User: The target is the co-chaperone DjlA N-terminal domain-containing protein from Pseudomonadota.

Target sequence: MIAGIRNFFTQMIEPGAKEPGAASQHALQLATAALLLEMMRMDSAVTAEETAAVTKLLQGRFGLRAEDVETLLVLAADEARQATDYFQFTSLINKNFSAGQKIQVVEYLWQVAYADGHLDAHEQHFMRKIADLLYVPHADYVAAKQRARESG

Starting minibinder: NADETEEERRRRLQRIMALLIAGGALIELLEEQIETAGGEEAEAAREIIRIIRRFSRRLLRLVRQQ

Structure prediction before any mutation:
Amino acid sequence: MIAGIRNFFTQMIEPGAKEPGAASQHALQLATAALLLEMMRMDSAVTAEETAAVTKLLQGRFGLRAEDVETLLVLAADEARQATDYFQFTSLINKNFSAGQKIQVVEYLWQVAYADGHLDAHEQHFMRKIADLLYVPHADYVAAKQRARESG
Amino acid sequence: NADETEEERRRRLQRIMALLIAGGALIELLEEQIETAGGEEAEAAREIIRIIRRFSRRLLRLVRQQ
């Protein structure tokens, strides 16, 4: 996981966190940029044209300099760091998110899974693994899935 | 990919899982921001959520290639 996302979550969910403001907005924009660039690096179908378009969007919408986006791209390509960061990030979520917040994450992911109208067995198995990692009880998992299906 | 080792496949799925969880966590925080923010900030948060959803869909489709 890119360090920018981890740092954002640490700043946003630490005890005694200050009220949101311009600094909080900028941190959120950086975390979002880092997340999107990581997602793009994982998807080999992303073209150079798509990468350029997302980069331009991040610069225009979030006010990021080209240097900042390039740094995030280099960090996203660091595979050895990513493995360590993924475990630390999941631990941070489990330590600091409430049970209700974790249920909402699972429900959101079910919404994503149902969005194209096709849900296969690999996706269902994968969703159960995510719920297990977040310690979402089975009853809540089933209810979240049902709510996501009905909201479509 | 038929040439991917079992270890490489497992690591790729773990990375996809972590990124999807991060996307959901960011969306949860953005939803809280929308509840407390006024017009322009709320609209920016909604736009960010739509973008995260779009790329989360692409990542989840990679799971089908198992």

Expert: All structures and binding outcomes here are computed predictions, not measurements.

User: What does A22V+L60R do in the first round?

Expert: It ranks lower, so the starting design remains the current lead. Binder Leu60 lies against target Val112, Ala113, Glu123 and Phe126; arginine forms a salt bridge with Glu123 but leaves Val112 and Phe126. Binder Val22 adds target Ile5 and Leu35. The lost hydrophobic packing may outweigh these gains, though neither replacement is tested alone.

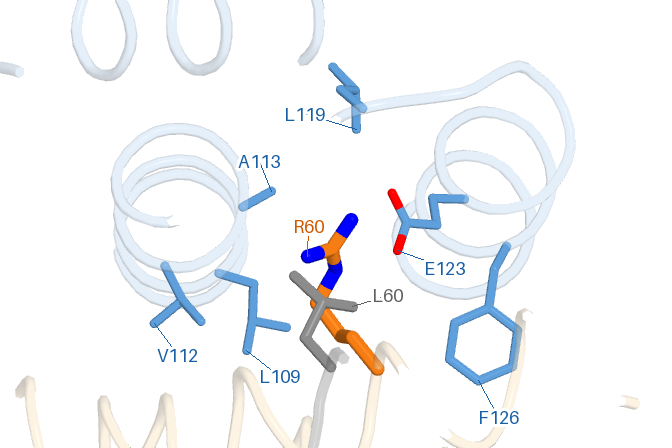
L60R near target Val112, Glu123 and Phe126, with the old side chain gray, the new one orange and target residues blue. Dashes in these pictures mark polar contacts in a single prediction; the text follows the consensus of the predictions, so the two can differ.

User: How about A25L+L26I?

Expert: This pair is predicted to stabilize the complex and becomes the current lead. In the binder's first helix, Leu25 keeps alanine's contacts with target Phe9 and Phe97 and extends to Ile93 and Val105. Binder Ile26 trades target Phe8 and Phe9 for Thr32. Leucine plausibly fills a hydrophobic space that alanine leaves open, although the credit is shared.

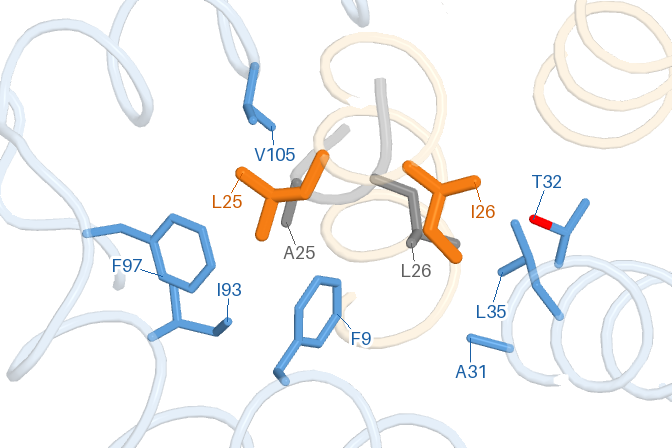
A25L+L26I among target Phe9, Thr32, Leu35, Ile93, Phe97 and Val105.

User: And Q14D+A18V+E35K+I48A?

Expert: The set is predicted to be neutral and is not kept. Binder Val18 gains target Ile2, while Ala48, on the binder's second helix, retains target Leu57 but loses Leu36 and Phe62. Gain and loss may cancel. Binder Asp14 still meets target Tyr86, and position 35 has no lasting partner either way.

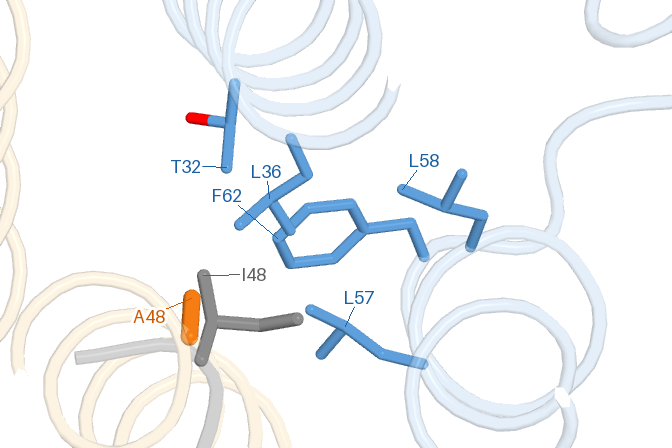
I48A beside target Leu36, Leu57 and Phe62.

User: What happens with L25I+L62Y?

Expert: It ranks about level with the current lead, which stays. Binder Ile25 loses target Val105 but holds Phe9, Ile93 and Phe97, suggesting some freedom in side-chain shape. Binder Leu62 only grazes target Met42, and tyrosine finds no steady contact.

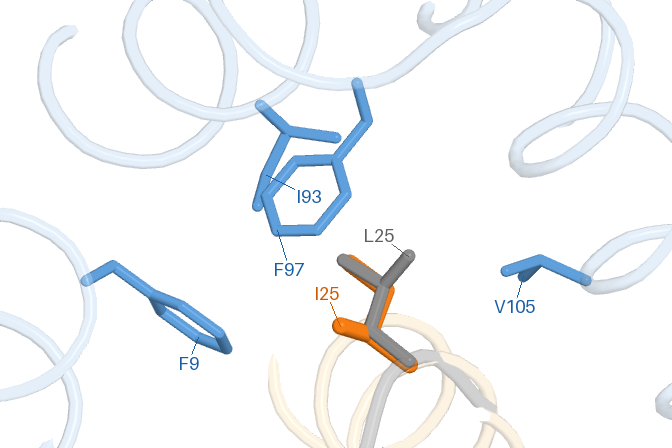
L25I among target Phe9, Ile93, Phe97 and Val105.

User: How does L13V+I21Q+L30N+E47V fare?

Expert: It is far inferior by the score. The variant cannot be placed reliably, so only the old contacts offer clues. Binder Ile21 sits among target Phe89, Val105, Ile130 and Leu134, and binder Leu30 against target Leu28 and Phe62; polar amides probably suit these oily surfaces poorly. Valine also cannot reproduce the salt bridge from binder Glu47 to target Arg61.

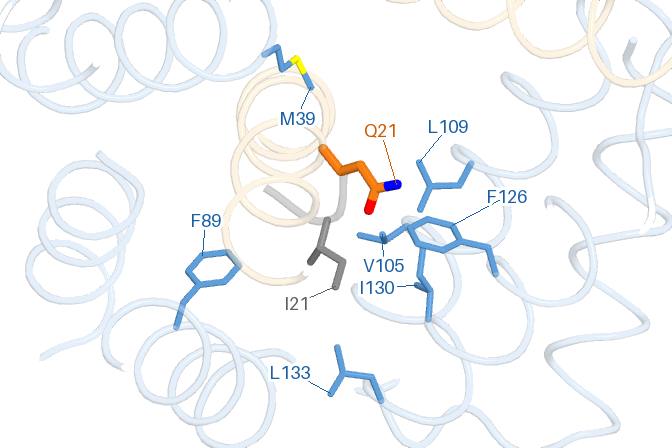
I21Q, laid onto the earlier design's pose, near target Phe89, Val105 and Ile130.

User: What about L29F+A45Y+I48A+I51L?

Expert: This variant is expected to be a stronger binder and takes over as the current lead. Binder Phe29 keeps target Phe8, Met12 and Leu28 and adds Phe9 and Phe97, a plausible fit of one aromatic ring among others. Binder Tyr45 hydrogen-bonds to target Gln25 and rests on Phe62. Binder Leu51 spreads from target Leu36 to Ala53, Val54 and Leu57, while binder Ala48 again keeps only target Leu57. Their separate contributions are unresolved.

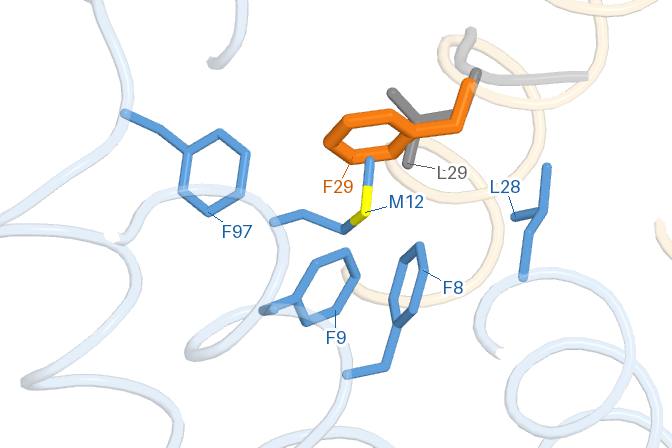
L29F among target Phe8, Phe9, Met12, Leu28 and Phe97.

User: What does Q14N+A18V give?

Expert: The rank hardly moves, and the current lead stands. Binder Asn14 touches target Tyr86 as glutamine does. Binder Val18 again reaches target Ile2, apparently to little benefit.

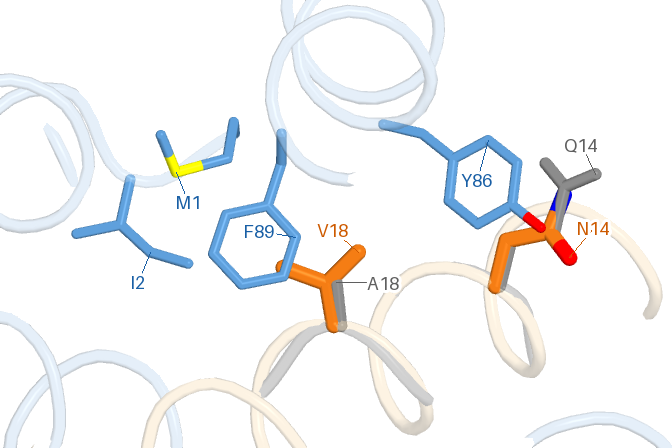
Q14N+A18V beside target Ile2, Tyr86 and Phe89.

User: And E28T+Q66T?

Expert: These replacements are predicted to be neutral and are left behind. Binder Glu28 only brushes target Gln101, Gln104 and Val105, as the binder's terminal Gln66 does target His122. Neither threonine makes a lasting contact, but there seems little to lose.

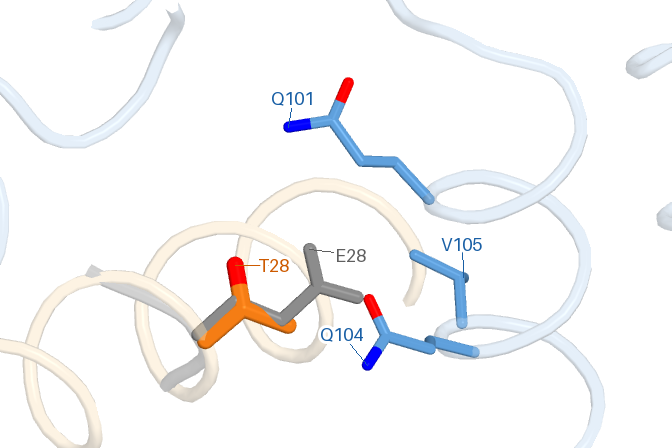
E28T near target Gln101, Gln104 and Val105.

User: Where does L20Y+G23V+L51M+L62F land?

Expert: It is predicted to destabilize the complex severely. Binder Leu20 nestles against target Leu109 and Phe126; tyrosine reaches further and hydrogen-bonds to the backbone of target Leu109 and Ala113. Binder Val23 meets target Met39. Yet the binder shifts, and its Met51 loses leucine's close packing. Extra bulk at positions 20 and 23 may be pushing the helix out of place.

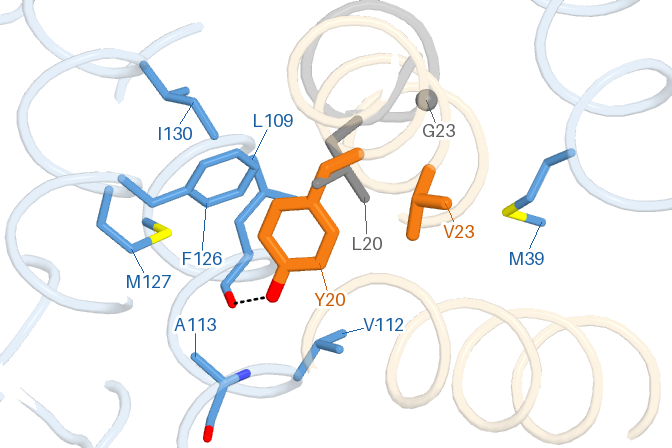
L20Y+G23V near target Met39, Leu109, Ala113 and Phe126.

User: What comes of R15N+A48S+L51I+R58F?

Expert: A weaker binder is expected. Binder Arg15 loses its salt bridge to target Glu38. Phenylalanine at binder position 58 gives up arginine's bridges to target Asp43 and Glu50 and its hydrogen bond to the Ala45 backbone. This acidic region probably prefers positive partners, though binder Ser48 and Ile51 also loosen the packing around target Leu57.

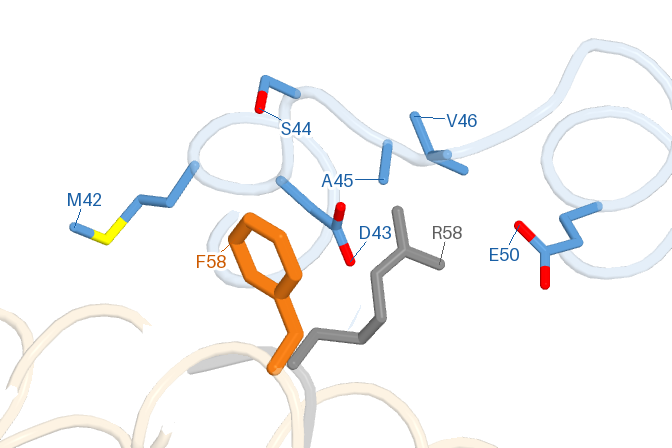
R58F beside target Asp43, Ala45 and Glu50.

User: How about E41Q+A48N+S56Y+R57W?

Expert: It ranks far lower. The small binder Ser56 hydrogen-bonds to target Tyr108; tyrosine forfeits that bond and extends to Met39 and Leu109, possibly crowding the interface. Binder Gln41 drops glutamate's bond to target Gln25, Asn48 moves from target Leu57 to Thr32 and Phe62, and binder Trp57 leaves target Val112 for Asp116.

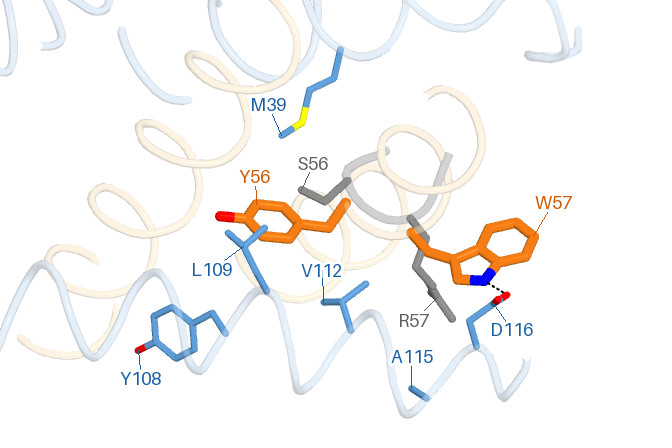
S56Y+R57W near target Met39, Tyr108, Val112 and Asp116.

User: And the round with I26W+L30F+L51M+R57Y?

Expert: That combination is predicted to be strongly deleterious. Binder Trp26 adds target Ile5, Phe8 and a hydrogen bond to Thr32. Binder Phe30 and Tyr57 also gain contacts, and Met51 keeps leucine's partners. However, binder Phe29 loses target Phe9 and Phe97, and binder Tyr45 loses target Phe62. The new rings may displace well-seated neighbors.

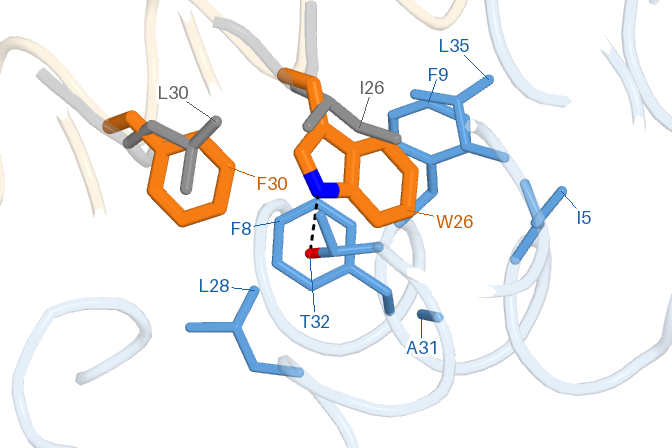
I26W+L30F among target Phe8, Phe9, Leu28, Thr32 and Leu35.

User: What does Q14Y+E47S+R53K+R54H do?

Expert: It is about equal by the score, leaving the current lead in place. Binder Lys53 lies on target Tyr108 as arginine does, and binder His54 swaps a salt bridge with target Glu50 for a hydrogen bond. Binder Tyr14 leaves target Tyr86 and binder Ser47 only skims target Leu57, so those contacts appear dispensable.

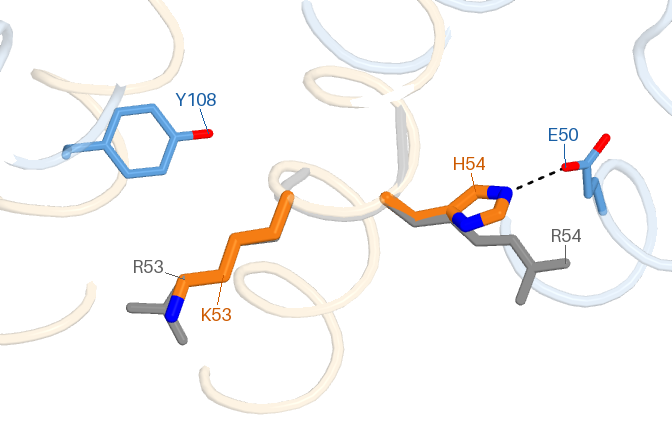
R53K+R54H beside target Glu50 and Tyr108.

User: How does A22P+L30Y+Y45V+L62I compare?

Expert: It is expected to be a much weaker binder. Binder Pro22 adds target Ile5 and Phe9, but proline lacks the backbone hydrogen-bond donor a helix needs and may distort it. Binder Val45 also loses tyrosine's hold on target Gln25 and Phe62. A new hydrogen bond from binder Tyr30 to target Thr32 evidently does not compensate, and binder Ile62 stays peripheral.

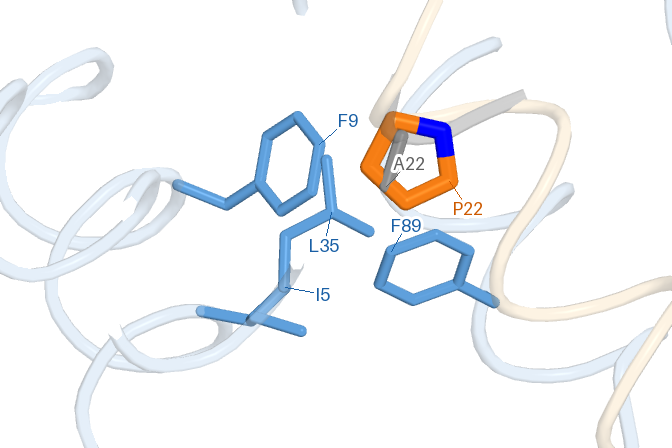
A22P near target Ile5, Phe9, Leu35 and Phe89.

User: What about L30W+R61Y?

Expert: The predicted effect is neutral, so neither is carried forward. Binder Trp30 keeps target Leu28, adds Gln29 and Phe62, and hydrogen-bonds to Thr32. Binder Tyr61 loses arginine's salt bridge to target Asp116, and binder Tyr45 comes off target Phe62. These changes may balance, and bulk at position 30 alone seems unlikely to explain the earlier setbacks.

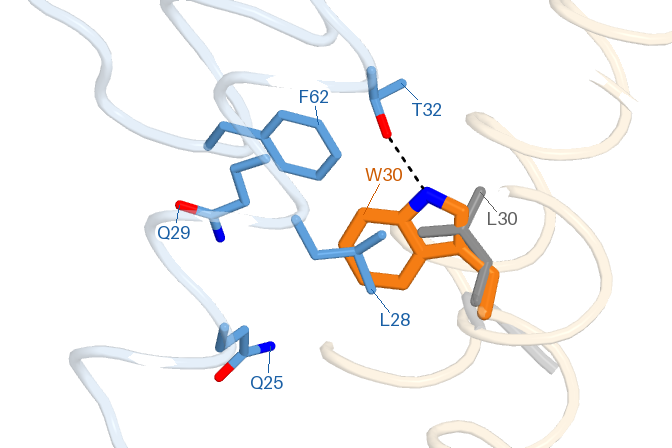
L30W among target Leu28, Gln29, Thr32 and Phe62.

User: And E41Y+R54Y?

Expert: It ranks about the same and is not adopted. Binder Tyr54 hydrogen-bonds to target Glu50 in place of the salt bridge, again suggesting that this position needs no charge. Binder Tyr41 loses the bond to target Gln25, while binder Tyr45 gains one to target Gln29.

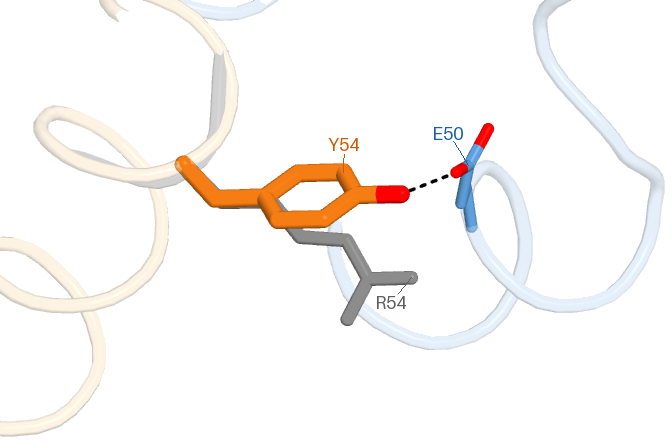
R54Y beside target Glu50.

User: What happens with A18V+I26A+E28L+Q33E?

Expert: The variant is inferior by the score. Binder Ile26 fits against target Phe9, Ala31 and Leu35, whereas alanine scarcely reaches that surface. This lost packing is a likely cause, though not an isolated one. It comes despite binder Val18 gaining target Ile2, Leu28 settling on target Gln101 and Gln104, and Glu33 bonding to target Gln25.

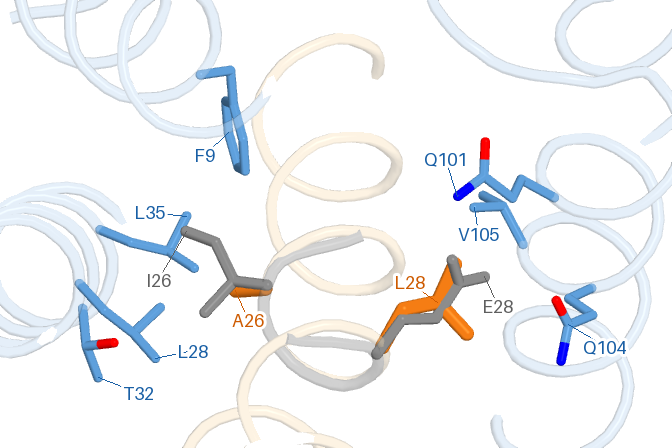
I26A+E28L near target Phe9, Leu35, Gln101 and Gln104.

User: Which design is best overall?

Expert: The design from round six, carrying A25L+L26I+L29F+A45Y+I48A+I51L, ranks far higher than the start and has a confidently predicted interface.

Its sequence: NADETEEERRRRLQRIMALLIAGGLIIEFLEEQIETAGGEEAEAYREAIRLIRRFSRRLLRLVRQQ

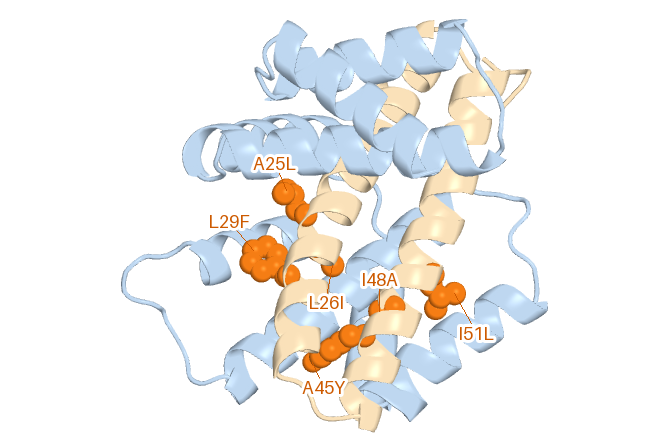
The whole final complex, with the target pale blue, the binder pale orange and side chains that differ from the start as orange spheres.

User: What does this target want from a binder?

Expert: The predictions favor closely fitted hydrophobic side chains on both helices, though grouped replacements make each preference an inference. On the binder's first helix, that means medium aliphatic residues at 20, 21, 25 and 26, and phenylalanine at 29 facing target Phe8, Phe9 and Phe97. On the second, binder Leu51 and Phe55 cover target Leu36 and Val54, while binder Leu60 covers target Val112 and Phe126.

Around this core, they favor binder Arg15 and Arg58 opposite target Glu38, Asp43 and Glu50, with binder Tyr45 and Ser56 hydrogen-bonding to target Gln25 and Tyr108, respectively. Binder positions 14, 28, 54 and 66 appear tolerant.

They disfavor polar residues in the hydrophobic core, proline at binder position 22, added bulk at 20, 23 or 56, and either a tiny or a very large side chain at 26. New contacts seem to be worth little when they unseat the packing nearby.